# Side-chain swaps in a minibinder against a Kyanoviridae deaminase domain protein

The target was a CMP/dCMP-type deaminase domain-containing protein from unclassified Kyanoviridae.

Target sequence: MATKSPLKKQFLDSAIAVAMASNAPKKMGAILLRRNRIVSSAVNNYNRTHPIQYWAAQNAAMIFNEPQLEKKVYLHSEISALIKAKEDADTIIVCRVGGHGGKELRNSRPCSICSTYIRSCSDVVHVHYSTPNGFLYEYWG

Starting binder sequence: VSEEPDTRRERRDRRRARRAIADEALRVQAAAARGDARRPLRRLLRKAARALRRFSHPLFQIFITNMVMHVLAQQ

In silico complex, binder last:
Amino acid sequence: MATKSPLKKQFLDSAIAVAMASNAPKKMGAILLRRNRIVSSAVNNYNRTHPIQYWAAQNAAMIFNEPQLEKKVYLHSEISALIKAKEDADTIIVCRVGGHGGKELRNSRPCSICSTYIRSCSDVVHVHYSTPNGFLYEYWG
Amino acid sequence: VSEEPDTRRERRDRRRARRAIADEALRVQAAAARGDARRPLRRLLRKAARALRRFSHPLFQIFITNMVMHVLAQQ
């Protein structure tokens, strides 16, 4: 069940700033936290692939019987942030921005590829994501 | 019997194992480009087998198995 994100404004604002730095048509950003400290951040990139993204996409395609997921091999912000992290993280913030001016929040709940990877292969249990109406929080532990 | 709740230590240990196994898989792919992946492939299979015995988490097992099978198919 999703509830309003209780994160401090500074972390939500950081996630927005990261997403705005994306050069992709759908601007996505992710931040990993350990308690109250940023561990890593990343944006999506449609011009970059990674073997871990490929394996995560193949895995999700099989689990959900959705072969079209195999095509989504371009690097997502969530998986990129997890690849870059050099220490444990318990929290992820995902943000999408769009609209006129590039500052409007959009839905960024991790897709089935990223959610499966987060649940199976990371230490993250606190998931925060943007919606048009603000950030929501889910506990995945 | 329901699955036990994941502890922080268990999640951390799975993350670290996944990272180590994925790093080895990347080494296999790089070594295969040079025409000899036997040593890193043996290490990958050993690490994956150990992790699959240690961690019962279903999504982790599927991810590791699929990664290994994909790498094997490239050989």

Every structure and binding outcome described here was a prediction from a modelled interface, and none was measured.

## 1. N66D

Predicted affinity for the N66D mutant fell below that of its parent, the starting design. Binder Asn66, in helix 3, had hydrogen-bonded to target Asn59 and rested against Met62. The mutant could not be placed reliably on the target. Aspartate is similar in size but adds a charge and cannot donate a side-chain hydrogen bond, which may explain the loss.

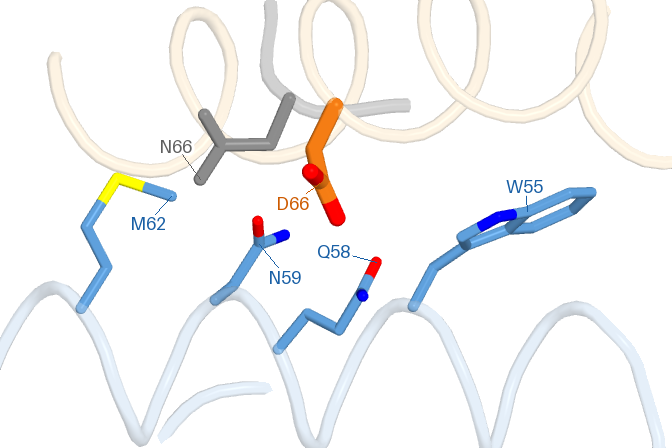
N66D, with the old side chain in gray, the new one in orange, and target Trp55, Gln58, Asn59 and Met62 in blue. The close-ups each come from a single predicted structure, whose polar contacts are dashed; a bond that most other predictions lack is treated as absent in the text.

## 2. R18S

The R18S mutant's computed affinity seemed about the same as the parent's. In helix 1, binder Arg18 had hydrogen-bonded to target Tyr117 and lain against both it and Cys121. Serine kept only the Cys121 contact, while binder Arg15 also reached that cysteine. The bond to Tyr117 appeared dispensable, but the swap was not kept.

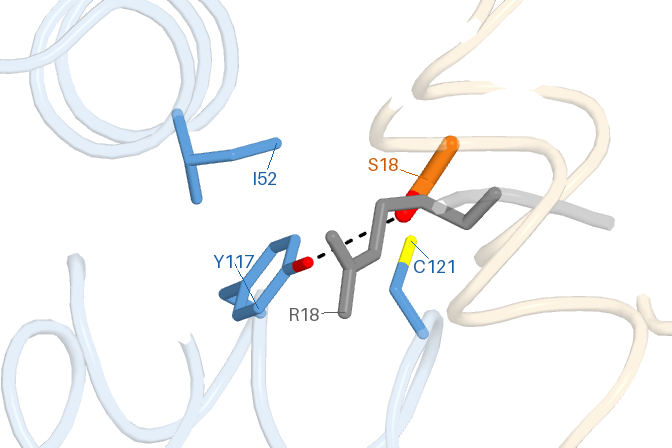
R18S beside target Ile52, Tyr117 and Cys121.

## 3. R19K

For R19K, the prediction was that binding held. Binder Arg19, in helix 1, had hydrogen-bonded to the backbone of target Ile83 and Ala85, whereas lysine found no lasting partner. Those bonds apparently added little in this background, and the parent was retained.

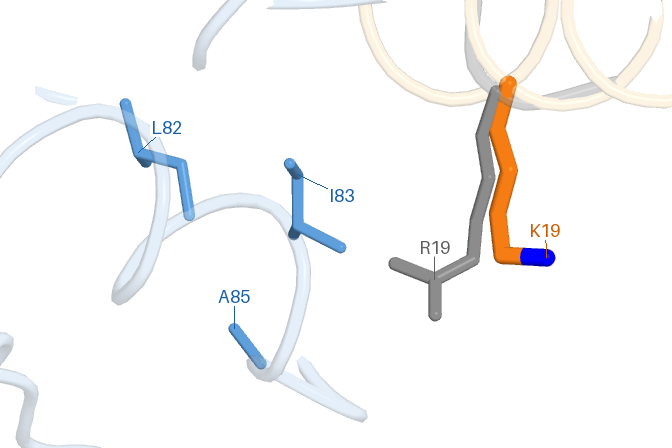
R19K near target Leu82, Ile83 and Ala85.

## 4. R8E+R19V+F60L

R8E+R19V+F60L impaired predicted binding. Binder Arg8 had sat near the like charges of target Arg34 and Arg35, so glutamate might have relieved repulsion. However, valine could not reproduce binder Arg19's bonds to the target backbone, and leucine replaced a helix 3 ring that grazed target Ser120 and Cys121. The model gave no dependable arrangement, and no single swap could be blamed.

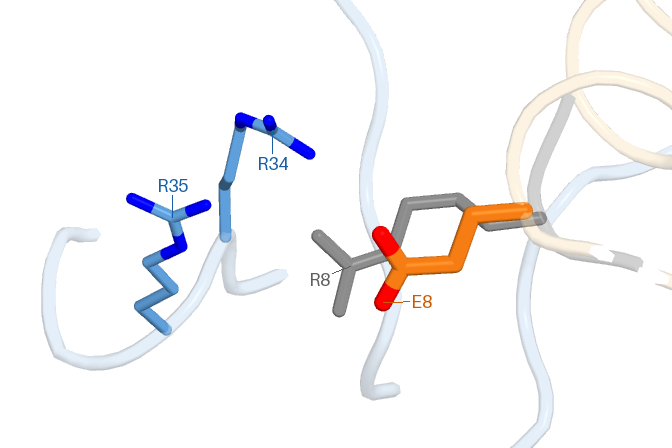
R8E near target Arg34 and Arg35, with the mutant laid onto the parent's pose.

## 5. R18Y+F60N

After R18Y+F60N, the binder was predicted to hold the target more loosely than the parent did. Tyrosine put a rigid ring where binder Arg18 had met target Tyr117 and Cys121, while asparagine made position 60 small and polar. Since serine had been tolerated at 18, added bulk or loss of the binder's Phe60 seemed likelier causes than loss of arginine, although the mutant's placement was uncertain.

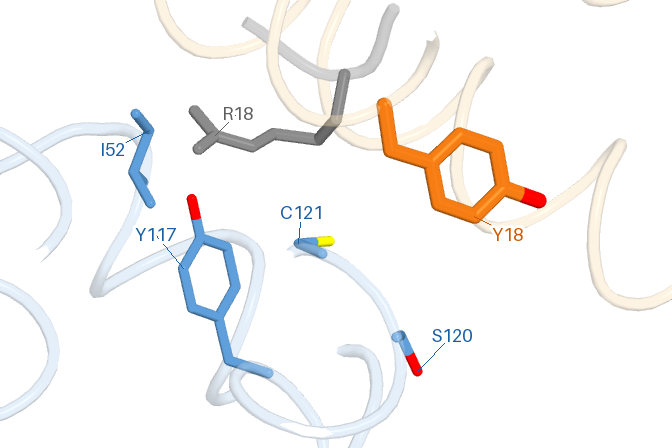
R18Y among target Ile52, Tyr117, Ser120 and Cys121.

## 6. R14H

Predicted affinity for the R14H mutant went down. Binder Arg14, in helix 1, had hydrogen-bonded to the backbone of target Ser120. Histidine is shorter and usually neutral, so it plausibly could not maintain that link. No trustworthy complex emerged to confirm this.

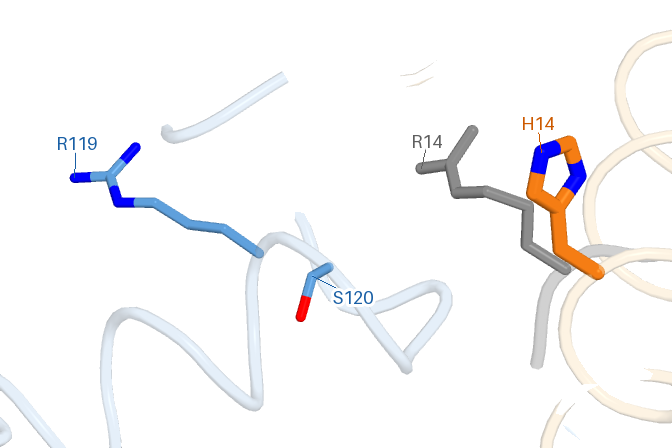
R14H next to target Arg119 and Ser120.

## 7. R15W+Q29N+L59S

The R15W+Q29N+L59S mutant's modelled affinity appeared lower than the parent's. Binder Arg15 had formed salt bridges with target Asp88 and Asp123, and binder Gln29 had brushed target Pro51 and Trp55. In helix 3, binder Leu59 had leaned on target Thr116 and Ser120. The new contacts were unresolved; crowding by tryptophan and lost hydrophobic packing were both possible causes.

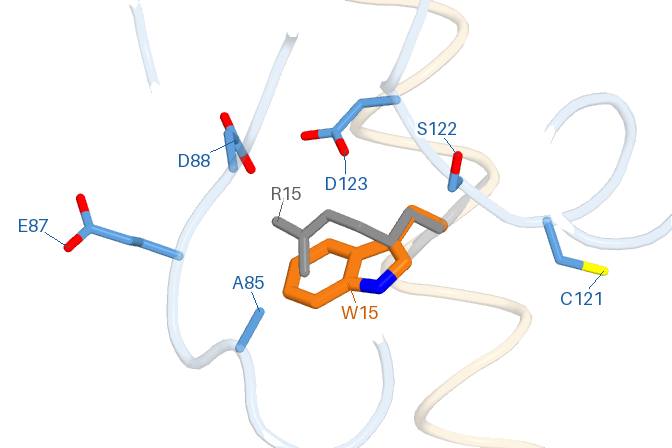
R15W, laid onto the parent's pose, near target Asp88, Cys121, Ser122 and Asp123.

## 8. R15S+R18S+E24Q

For R15S+R18S+E24Q, the predicted consequence was a large improvement in binding, and this mutant became the parent. Binder Ser15 gave up the salt bridges to target Asp88 and Asp123 but stayed against Ser122. Both new serines hydrogen-bonded to the backbone of target Cys121, and position 18 lost its hold on target Tyr117. Binder residue 24 had no persistent target partner before or after.

Two small hydroxyl side chains may have let helix 1 settle more snugly against the target backbone. R18S alone had been neutral, which pointed to R15S or the combination, without excluding a contribution from E24Q.

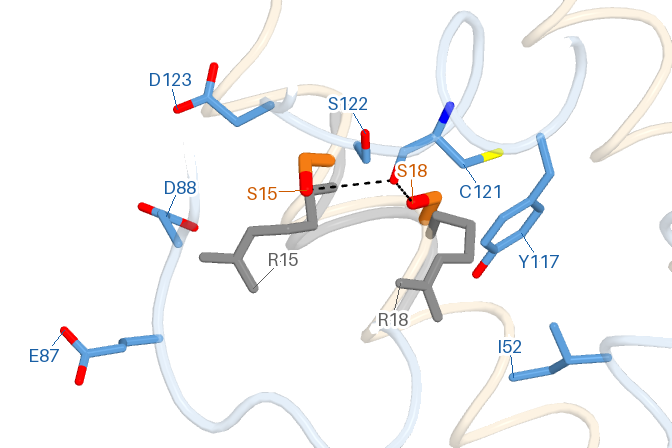
R15S+R18S facing target Asp88, Tyr117, Cys121, Ser122 and Asp123.

## 9. R12Q

R12Q did not appreciably move predicted binding. In helix 1, binder Gln12 preserved arginine's contact with target Asp88 and added one with Asp123. Meanwhile, binder Arg14 and Ser15 lost their bonds to the backbone of target Ser120 and Cys121, respectively. Gains and losses may have cancelled, and the swap was set aside.

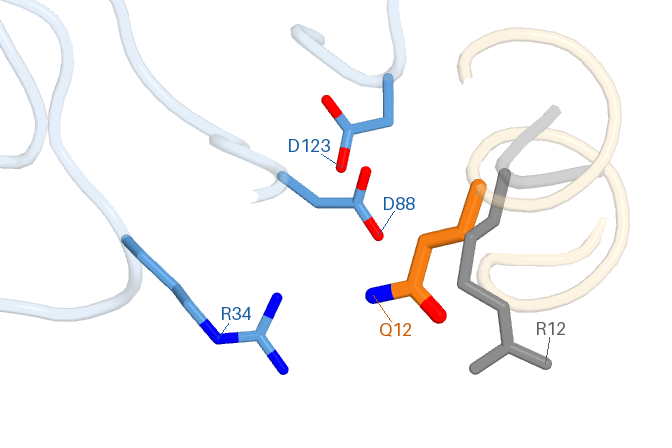
R12Q with target Arg34, Asp88 and Asp123.

## 10. R19M+L59T

After R19M+L59T, the binder was expected to grip the target far more loosely than the parent did. Methionine could not donate the hydrogen bond that binder Arg19 had made to the backbone of target Ala85. Threonine was shorter and more polar than binder Leu59, which had rested on target Ser120. Either change could have mattered, as the mutant had no well-defined position on the target.

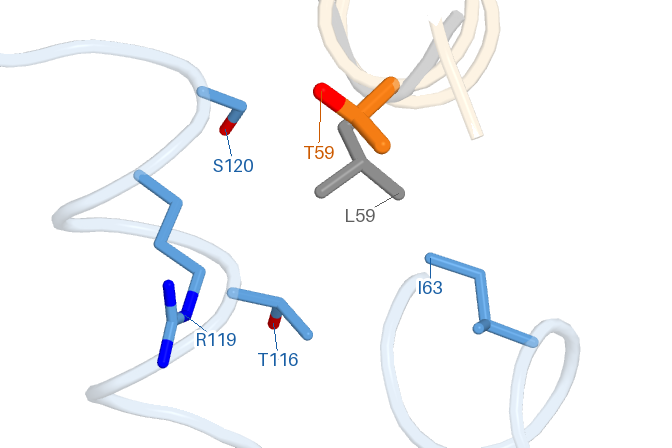
L59T, superimposed on the parent's pose, near target Ile63, Thr116, Arg119 and Ser120.

## 11. R19K+F60W

Predicted affinity for the R19K+F60W mutant went up, and both swaps were carried forward. Binder Lys19 hydrogen-bonded to the backbone of target Leu82, Ile83 and Ala85, where arginine had reached only Ala85. An ammonium group generally suits the exposed carbonyls at the end of a helix. Binder Trp60 lay against target Ser120 and Cys121, where phenylalanine had only skimmed Ser120.

Elsewhere, binder Leu26 gained contact with target His50, and binder His70 and Val71 with target Trp55, while binder Ser18, Leu59 and Ile62 lost interactions. R19K had been neutral in a different parent, so neither swap could take sole credit.

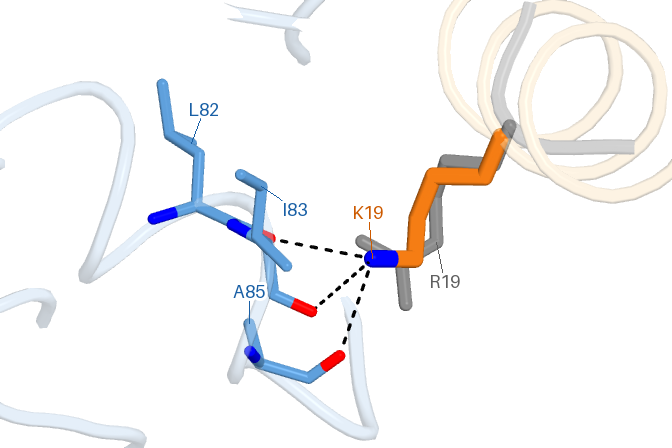
R19K alongside target Leu82, Ile83 and Ala85.

## 12. S15I+K19I

The S15I+K19I mutant's computed affinity came out far lower than the parent's. Binder Ser15 had nestled against target Ser122 and Asp123, whereas isoleucine only grazed Cys121. Binder Ile19 traded lysine's backbone bonds for contact with target Ile52.

The binder also shifted, losing the bond between its Arg14 and target Ser120 and bringing its Glu3 close to the acidic target residues Asp88 and Asp123. Branched hydrophobic side chains seemed poorly suited to this polar surface.

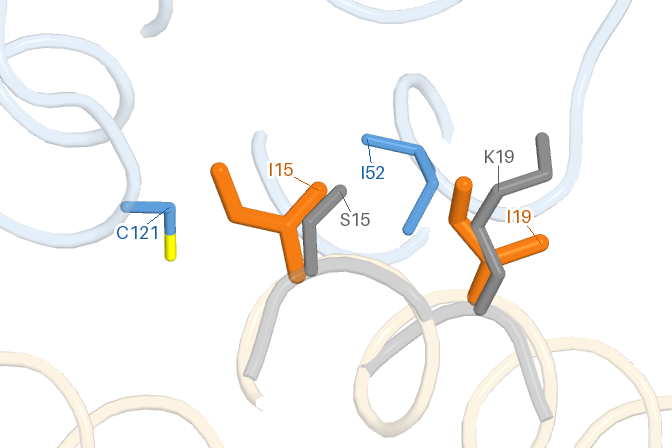
S15I+K19I near target Ile52 and Cys121, with the parent laid onto the new pose.

## 13. R12G+F63Y+H70D

With R12G+F63Y+H70D, modelled binding worsened. Binder Gly12 exchanged packing against target Asp88 for a backbone hydrogen bond to Asp123. In helix 3, binder Tyr63 kept most of phenylalanine's partners and bonded through its backbone to target Asn59, but lost Ala56. Binder Asp70 retained target Trp55 but lost Tyr54, and binder Lys19 lost its bond to target Ile83. Poorer aromatic packing or a helix loosened by glycine may have outweighed the new bonds.

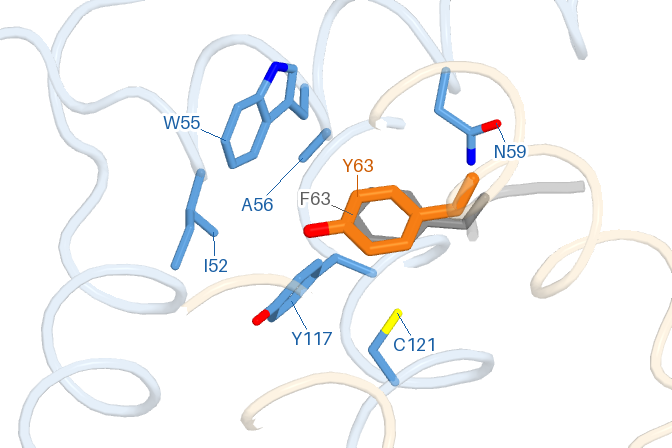
F63Y among target Ile52, Trp55, Ala56, Asn59, Tyr117 and Cys121.

## 14. A37S

A37S severely impaired predicted binding. Binder Ala37, in helix 2, had made no sustained contact with the target, and the mutant could not be positioned with any certainty. The contacts did not explain this result. An effect on the binder's own fold was conceivable, since serine favors helices less than alanine does.

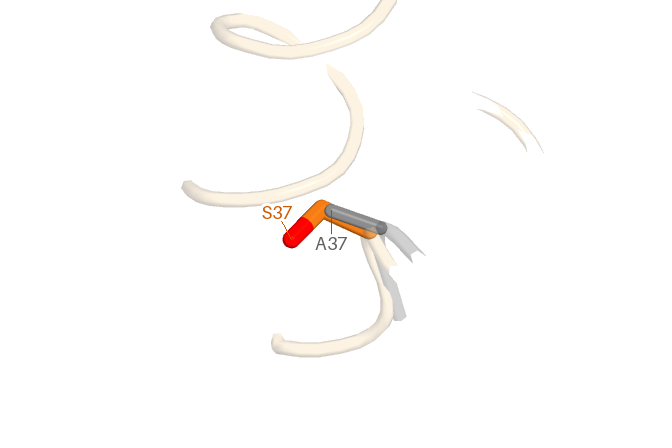
A37S, with no target residue close enough to be drawn.

## 15. S15R+H57N+W60F

After S15R+H57N+W60F, the binder was predicted to hold on far more loosely than the parent did. Arginine returned to binder position 15, where serine had fitted against target Ser122 and Asp123. The other swaps shrank the binder's loop residue His57 and its Trp60, both of which had touched target Ser120. Renewed crowding and reduced packing were both plausible, but the modelled complex was too uncertain to distinguish them.

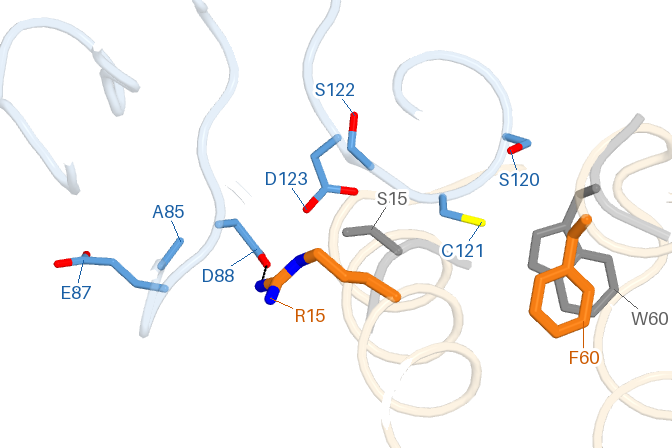
S15R+W60F near target Asp88, Ser120, Cys121, Ser122 and Asp123.

## 16. A22I

Predicted affinity for the A22I mutant rose, making it the new parent. In helix 1, binder Ala22 had touched only target Ile52, whereas isoleucine also reached Tyr117. The larger hydrophobic side chain probably filled spare room between them. Binder Ile62 regained target Ile63, although binder Arg12 lost target Asp88 and binder Lys19 lost its bonds to target Leu82 and Ile83. Here the gain could be assigned to a single swap.

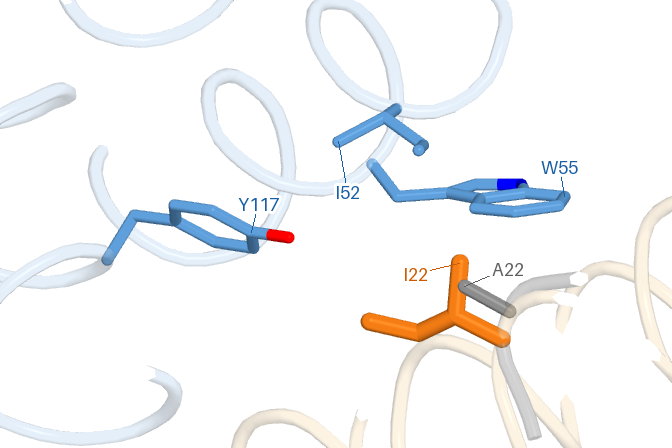
A22I beside target Ile52, Trp55 and Tyr117.

## 17. I62N

The I62N mutant's expected affinity seemed to match the parent's. Binder Ile62, in helix 3, had rested against target Ile63, while asparagine made only glancing contact with it and Asn59. Binder Leu59 picked up target Thr116 and Ser120 as binder His57 left the latter. The hydrophobic contact at 62 thus appeared replaceable, and the parent was kept.

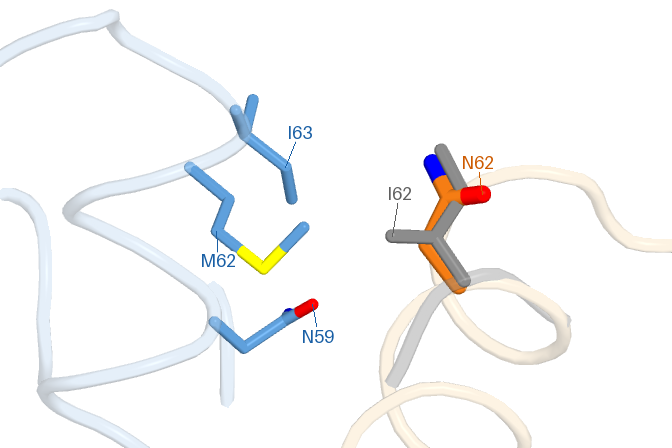
I62N near target Asn59, Met62 and Ile63.

## 18. D6E+H57N+W60F

With D6E+H57N+W60F, predicted binding improved, and all three swaps were kept. Binder residue 6, in a loop, had no stable target contact in either form. Binder His57 and Trp60 had both lain against target Ser120; their replacements only brushed target Arg119 and Ser120, respectively.

The added contacts lay in helix 1, suggesting a subtle reseating. Binder Arg12 regained target Asp88, binder Arg14 bonded to the backbone of target Arg119, and binder Ile22 reached target Cys121. Because mutant 15 also contained H57N+W60F, its loss now seemed more attributable to S15R, although D6E and A22I also distinguished the two.

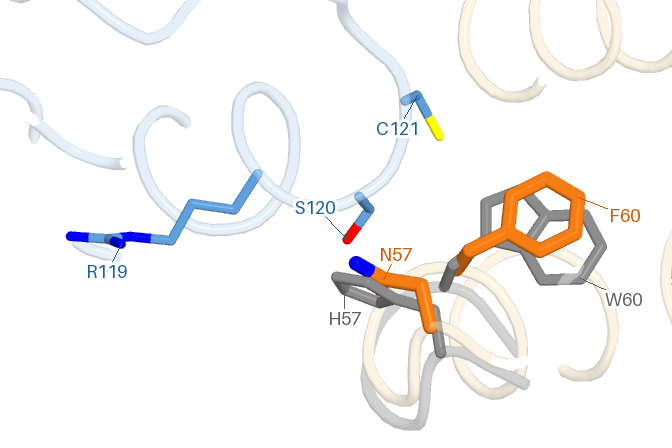
H57N+W60F next to target Arg119, Ser120 and Cys121.

## The final design and what the target favors

Mutant 18 was the best design overall, with a confidently modelled interface and far better predicted binding than the start. It carried D6E+R15S+R18S+R19K+A22I+E24Q+H57N.

Final binder sequence: VSEEPETRRERRDRSRASKAIIDQALRVQAAAARGDARRPLRRLLRKAARALRRFSNPLFQIFITNMVMHVLAQQ

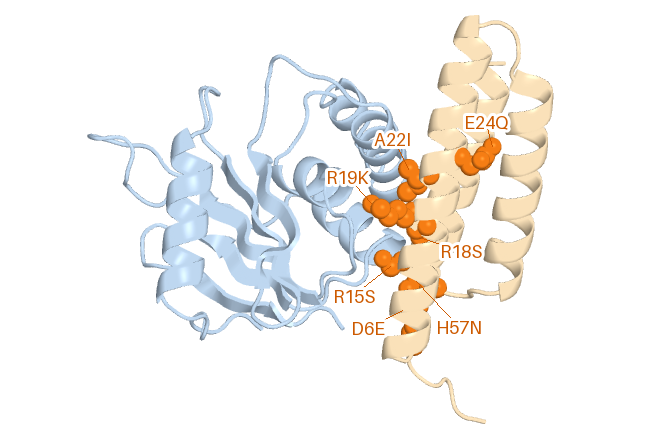
The final complex, with the target in pale blue, the binder in pale orange, and side chains that differ from the start as orange spheres.

Along binder helix 1, the predictions favored small polar side chains at 15 and 18 together, facing target Cys121 to Asp123, and isoleucine over alanine at 22, against target Ile52 and Tyr117. They also favored long, basic hydrogen-bond donors directed at the target backbone: arginine at 14, and lysine or arginine at 19. In the final model, binder Arg8, Arg11 and Arg16 formed salt bridges with target Asp90, Asp123 and Asp88, respectively, though none was tested alone.

Along helix 3, the favored designs kept binder Phe63 against target Trp55, Ala56 and Tyr117, a neutral amide at 66 for target Asn59, and histidine at 70 for target Tyr54. They also retained the binder's hydrophobic Ala25, Leu26, Met67 and Val71 around target Trp55, along with leucine at 59 and an aromatic ring at 60. Binder position 62 tolerated a polar residue.

The predictions argued against R14H, N66D and, despite its distance from the interface, A37S. On the weaker evidence of combined swaps, they also favored avoiding bulky side chains at binder position 15 and hydrophobic ones at 19.